An arginine juts from a helix of the SprT-like domain-containing protein, offering a binder both a positive charge and a long flank to lean on. Beside it lies a hydrophobic patch ringed by polar side chains. Our binder is a 65-residue helical miniprotein that meets this site with its second and third helices.

Target sequence: MPDDDLLERFAVDAAASDEQFLAAAKLYAREVVDRHDLSVDVSDLDWSVSKRAKRRAGAVKHRDGNPESVVITRAHFTEHGWEAAAATVRHELIHVHLLAEDGDATHGAAFEALADDLDAPINCERFTDPEWWVICEDCESRIARYRRSKLVEQPERYRCRDCGGEFRVEAAE

Starting binder: MSLREEYDRMVAESLEAIRENPELRSLLPVAQEFERLGDPDDPELRAILAEFYDAVQRSAREARR

Predicted starting complex, target first:
Amino acid sequence: MPDDDLLERFAVDAAASDEQFLAAAKLYAREVVDRHDLSVDVSDLDWSVSKRAKRRAGAVKHRDGNPESVVITRAHFTEHGWEAAAATVRHELIHVHLLAEDGDATHGAAFEALADDLDAPINCERFTDPEWWVICEDCESRIARYRRSKLVEQPERYRCRDCGGEFRVEAAE
Amino acid sequence: MSLREEYDRMVAESLEAIRENPELRSLLPVAQEFERLGDPDDPELRAILAEFYDAVQRSAREARR
Repeated sequence: MPDDDLLERFAVDAAASDEQFLAAAKLYAREVVDRHDLSVDVSDLDWSVSKRAKRRAGAVKHRDGNPESVVITRAHFTEHGWEAAAATVRHELIHVHLLAEDGDATHGAAFEALADDLDAPINCERFTDPEWWVICEDCESRIARYRRSKLVEQPERYRCRDCGGEFRVEAAE
Repeated sequence: MSLREEYDRMVAESLEAIRENPELRSLLPVAQEFERLGDPDDPELRAILAEFYDAVQRSAREARR
């Protein structure tokens, strides 16, 4: 669970205000950028919450190929919680990185490779669900996974950080 | 007030507001992270903390109504 400590450390309730959510998202994004050596300066981006997007979980806005802002859809966070919103943040960080390095806004091979590394969904639609749930046998806490990872394939090599329990893996519906 | 003192004040007041208002409990890990990082020389961190602090204080005031 290389990055699951970050996910849990910055978790916020879906009832959090937009500003509280954005503070958590920015702190989370800084750690993700550092761990994965992304070409992203979180402070150079404008971060906002959209209350109007109906189909997208988030977006990166750019001008002349230069990333300028990250937008996260409030309804997606409210409906699906922090784990889904954090997955959207990881997805959008990949876009910022590839725009900064290559001017690439697509979901091509470079995006897919980084999505595997970051466990990011390929789709940024509001209803993108995780592919896997990793569940602690003792406390029933759940870890969402969007890509097949070592944790999904070999859960016996890991333990729950909250209680030390063993994991089971379930395919998401 | 120094940057260190202002940073520490915002963290301490955020933690107090969270302790006093059960509906803010989910923010405790984030507030504790600002305390752990504790780097007032980082202007981005100060800006994020200031936004968080303002939001916590607004929510605490509204909880009293």

Every structure and outcome here is a model prediction, and experiments might tell a different story. Each round mutates the working design, the best binder so far, and is compared with it.

Q: Would Pro29 to Arg plus Arg65 to Gln change binding? Pro29, in helix 2, grazes target Arg9, while terminal Arg65 makes no lasting contact.

A: Yes, stronger binding is predicted, and both mutations are kept. Arg29 brushes target Glu8 and Arg9, and Gln65 stays clear. Binder Ser26 gains a hydrogen bond to target Asp13, as does the backbone of binder Ala55 to target Gln20. Removing proline may relax the helix, but neither mutation is tested alone.

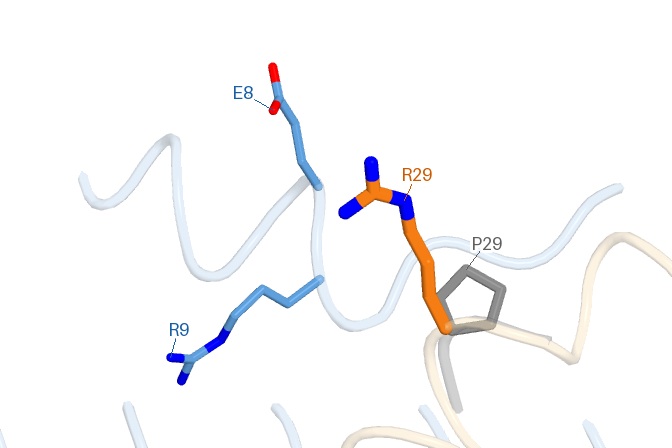
Pro29 to Arg near target Glu8 and Arg9, with the old side chain gray, the new one orange and target residues blue. Only one of the repeated predictions is pictured each time, with dashes for its possible hydrogen bonds; the text counts only contacts that most of the models share.

Q: Is Arg36 to Ser worth trying? This helix 2 arginine sits near a like charge, target Arg9.

A: Probably not; binding is predicted to fall sharply. The variant cannot be placed reliably on the target. Removing a repulsion sounds helpful, so the contacts don't explain this.

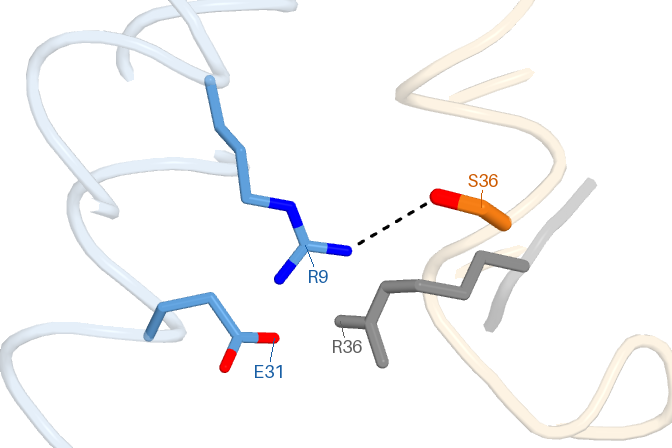
Arg36 to Ser, with target Arg9 and Glu31.

Q: Does the binder attach better after Phe34 to Leu and Arg36 to Gln? In helix 2, Phe34 rests against target Leu27, and Arg36 neighbors target Arg9.

A: No, it is predicted to attach far less well, with no dependable pose. Leucine may cover the patch poorly, but losing Arg36 could be enough by itself.

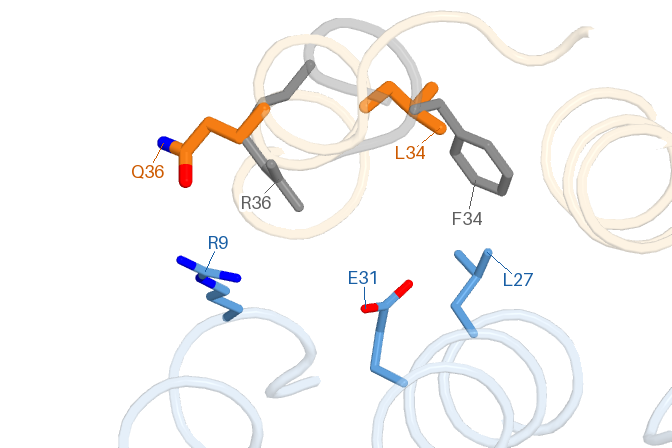
Phe34 to Leu and Arg36 to Gln, with target Arg9, Leu27 and Glu31.

Q: Following Leu37 to Val and Arg58 to Lys, how does binding compare? Leu37, in helix 2, skims target Leu27 and Glu31. Arg58, in helix 3, now only grazes target Glu19.

A: Predicted binding is worse, and the pose is uncertain. Both swaps preserve the general chemistry, and such faint contacts don't reveal which matters.

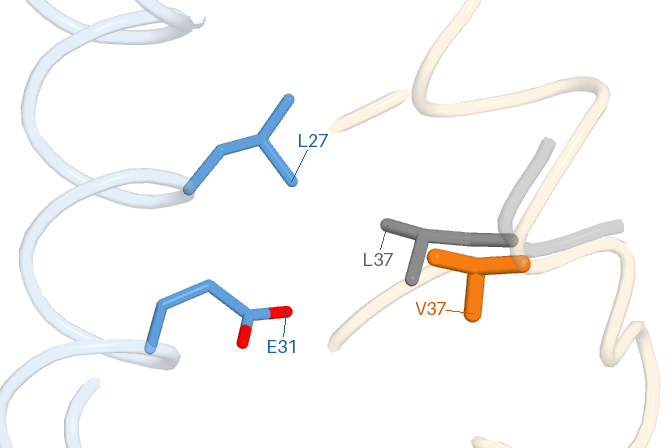
Leu37 to Val, with target Leu27 and Glu31.

Q: Would Glu44 to Asp make a difference? Early in helix 3, Glu44 forms a salt bridge with that jutting arginine, target Arg30. It also lies against target Ser43 and hydrogen bonds to its backbone, close to the like-charged Asp41.

A: Yes, much weaker binding is predicted, without a settled pose. Aspartate keeps the charge but is one carbon shorter, so it may be unable to reach both partners.

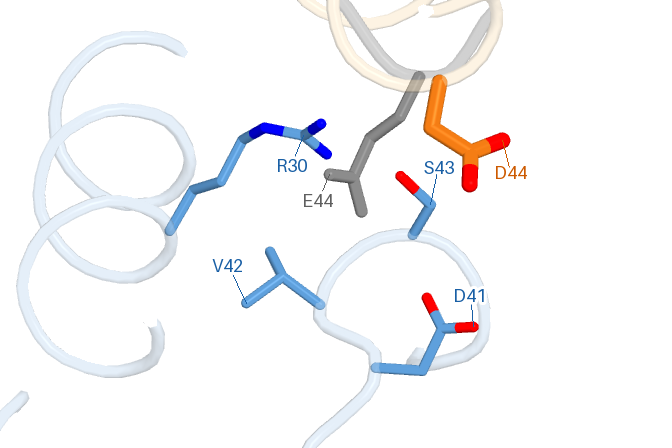
Glu44 to Asp, with target Arg30, Asp41, Val42 and Ser43.

Q: Are Leu27 to Gln and Glu33 to Ala worthwhile in helix 2? Binder Leu27 nestles against target Val12 and Gln20. Glu33 lies on target Arg9 and Phe10, forming a salt bridge with the arginine.

A: Probably not; a steep drop in binding is expected, and no reliable pose emerges. The pair gives up both hydrophobic packing and a charge partner, and either loss could be responsible.

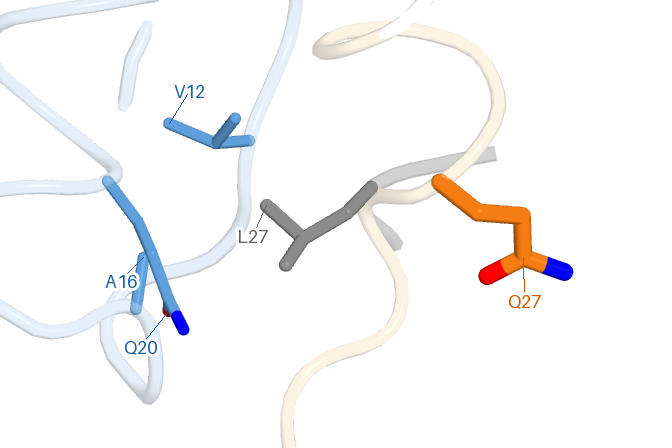
Leu27 to Gln, laid onto the earlier design's pose, with target Val12, Ala16 and Gln20.

Q: Does Leu37 to Gln help the binder attach? The leucine lightly touches target Leu27 and Glu31.

A: No, in this design it is predicted to attach far less well, and its placement is doubtful. The leucine's slight contacts don't account for so large a fall.

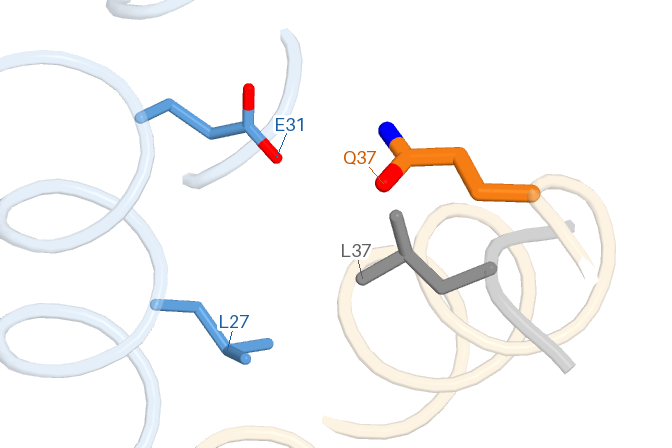
Leu37 to Gln, laid onto the earlier design's pose, with target Leu27 and Glu31.

Q: How does binding compare after Arg58 to Glu? The arginine just reaches target Glu19.

A: It is predicted to be much worse, with no trustworthy pose. Facing acid with acid may cause repulsion, though charge may not be everything, since the variant with lysine here also lost ground.

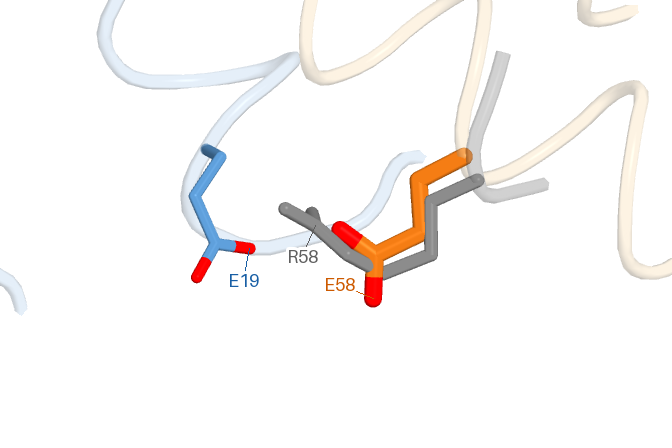
Arg58 to Glu, laid onto the earlier design's pose, with target Glu19.

Q: Would Leu45 to Tyr and Ser59 to Gly, both in helix 3, alter binding? Leu45 brushes target Leu27 and Arg30, and Ser59 hydrogen bonds to target Gln20.

A: Yes, predicted binding is far weaker, and the pose is unresolved. Tyrosine may crowd the interface, while glycine removes a hydroxyl and tends to loosen helices. Their effects can't be separated.

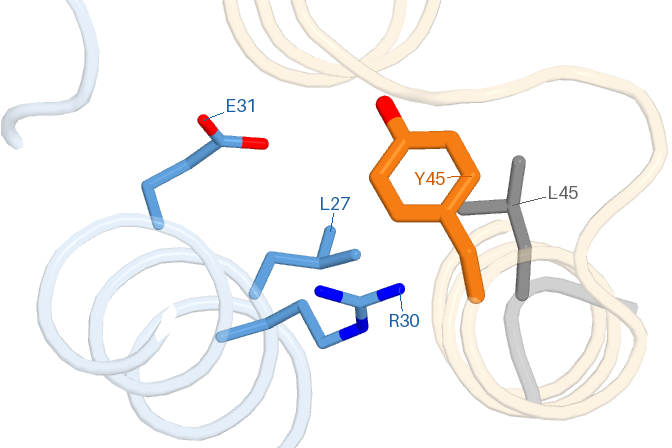
Leu45 to Tyr, with target Leu27, Arg30 and Glu31.

Q: Is it worth combining Leu24 to Ala with Glu44 to Asn? Leu24, in helix 2, has no persistent target contact, while Glu44 holds target Arg30 and Ser43.

A: Probably not; binding is predicted to fall, and the placement is uncertain. Asparagine is short like aspartate and also uncharged, which again suggests glutamate's reach matters, although Ala24 may contribute.

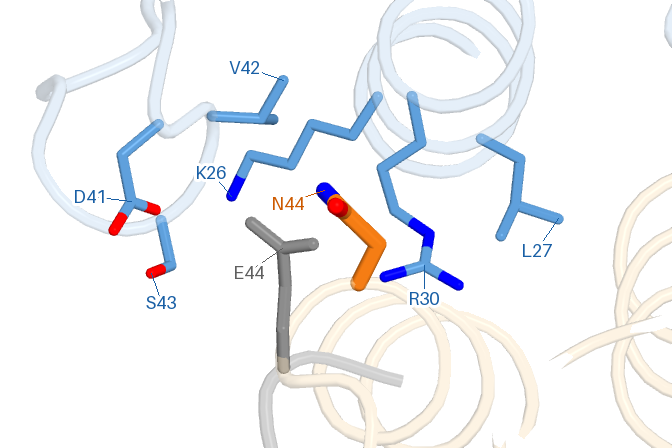
Glu44 to Asn, laid onto the earlier design's pose, with target residues including Arg30, Asp41 and Ser43.

Q: Does the binder attach better with Leu37 to Gln and Ala55 to Ser? Leu37 skims target Leu27 and Glu31. Ala55, in helix 3, sits against target Glu19 and Gln20, its backbone hydrogen bonded to the latter.

A: Yes, it is predicted to attach far better, and both mutations join the working design. Gln37 hydrogen bonds to target Arg30 and Glu31. Ser55 keeps the backbone bond and adds hydrogen bonds to target Ser17 and Gln20, while binder Glu33 settles against target Leu27.

Gln37 alone fared badly, so Ser55 makes the difference between those variants. Its small hydroxyl may anchor helix 3 and let the glutamine find partners. Serine is not tested alone, so Gln37's share remains unknown.

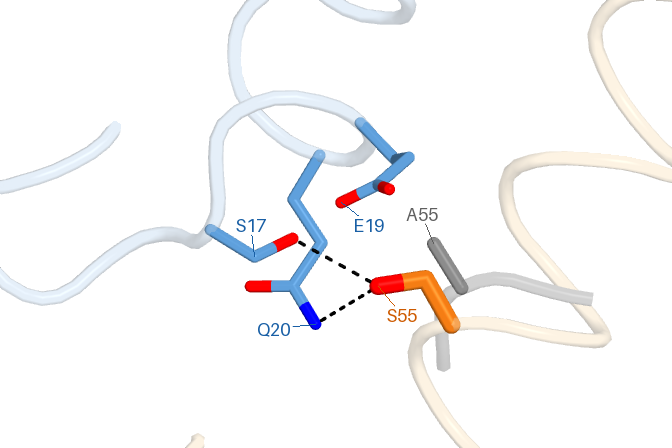
Ala55 to Ser, with target Ser17, Glu19 and Gln20.

Q: Following Ala63 to Leu, how does binding compare? This alanine, near the end of helix 3, makes no regular target contact.

A: Predicted binding is better, and Leu63 stays. It doesn't engage the target either, though binder Arg29 now rests on target Glu8. The effect is presumably indirect, and the contacts don't show how it arises.

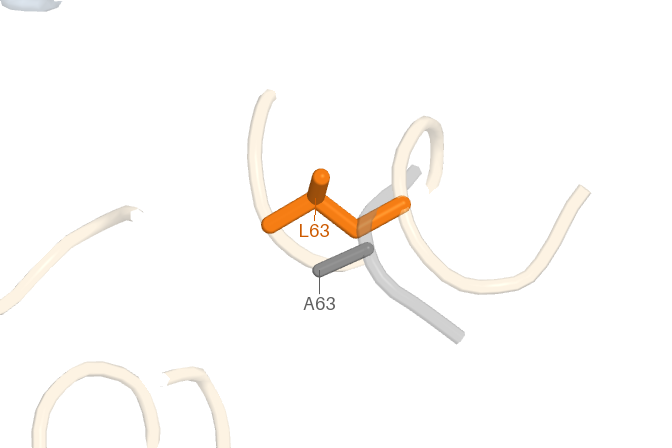
Ala63 to Leu, with no target residue close enough to draw.

Q: Would Pro40 to Ala and Pro43 to Ala affect binding? Pro40 lies in the loop before helix 3 and Pro43 starts that helix, neither in steady contact with the target.

A: Yes, much weaker binding is expected, with no clear pose. These rigid residues may shape the turn that presents binder Asp42 and Glu44 to target Arg30.

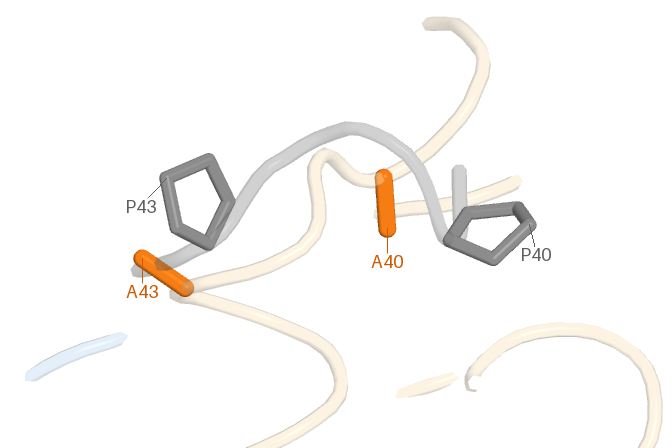
Pro40 to Ala and Pro43 to Ala, laid onto the earlier design's pose, with no target residue close enough to draw.

Q: Is Glu44 to Asp worthwhile in the current design? The glutamate retains its contacts with target Arg30 and Ser43 and now also leans on target Val42.

A: Probably not; predicted binding again drops sharply, without a reliable pose. The gains elsewhere apparently can't make up for the shorter reach.

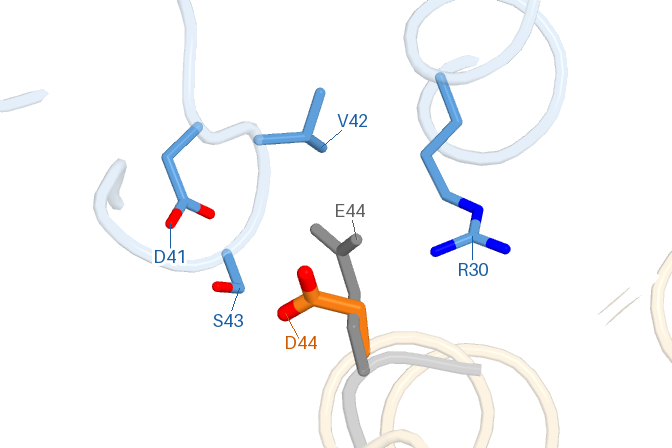
Glu44 to Asp, laid onto the earlier design's pose, with target Arg30, Asp41, Val42 and Ser43.

Q: Do Phe34 to Tyr and Arg58 to Ala improve attachment? Phe34 covers target Leu27, and Arg58 grazes target Glu19.

A: No, the binder is predicted to attach far less well, and its position is uncertain. Tyrosine's hydroxyl may suit the hydrophobic patch poorly, but every variant lacking Arg58 has also lost ground, so the cause is ambiguous.

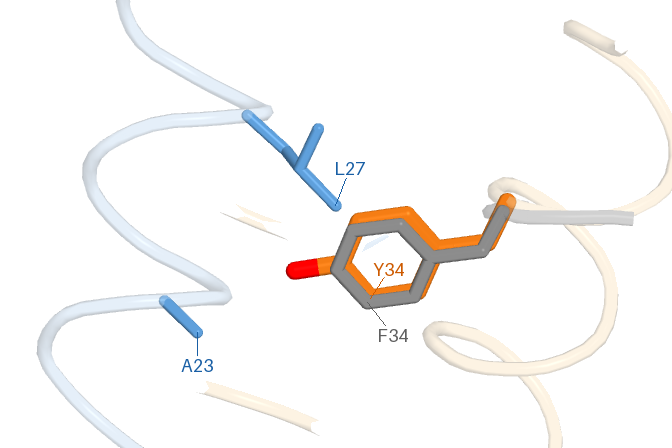
Phe34 to Tyr, with target Ala23 and Leu27.

Q: How does binding compare following Arg19 to Glu? This helix 1 arginine has no lasting contact with the target.

A: It is predicted to be far worse, with no convincing pose. Reversing the charge might disturb the fold or repel this acidic target, but the contacts offer no explanation.

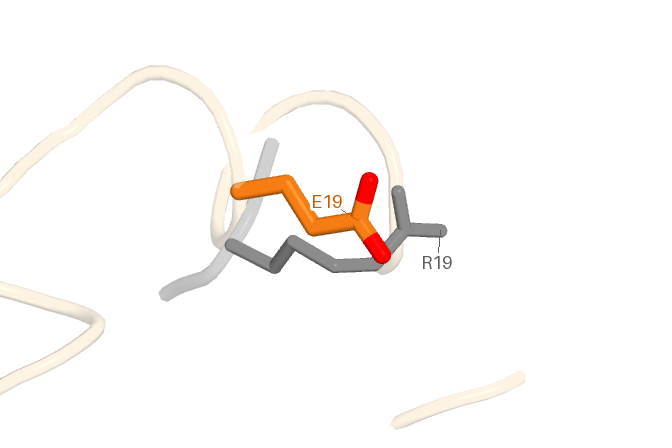
Arg19 to Glu, laid onto the earlier design's pose, with no target residue close enough to draw.

The best design overall carries Pro29 to Arg, Leu37 to Gln, Ala55 to Ser, Ala63 to Leu and Arg65 to Gln. It is predicted to bind far better than the starting binder, with a confidently modelled interface.

Final binder: MSLREEYDRMVAESLEAIRENPELRSLLRVAQEFERQGDPDDPELRAILAEFYDSVQRSARELRQ

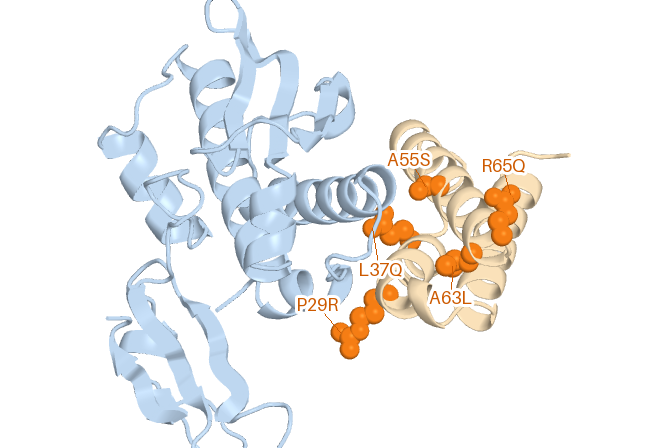
The final complex, with the target pale blue, the binder pale orange and side chains that differ from the start as orange spheres.

So what does this target want? The predictions favor acids around its Arg30: binder Asp42 and, most clearly, a full-length glutamate at position 44. They favor a hydrophobic center, with binder Val30, Phe34, Ile48 and Phe52 covering target Phe10, Ala23, Ala24 and Leu27, though those positions are not tested singly.

Around the rim, the favored design matches charges, pairing binder Arg29, Glu33 and Glu51 with target Glu8, Arg9 and Lys26 respectively. Small hydroxyl groups supply hydrogen bonds, from binder Ser55 and Ser59 to target Gln20 and from binder Ser26 to target Asp13. Gln37 is favored only alongside Ser55.

The predictions argue against shortening Glu44, putting an acid at binder position 19 or 58, or replacing both prolines at the turn. They also favor keeping Arg36 despite its like-charged neighbor, and Leu63 despite its distance from the target.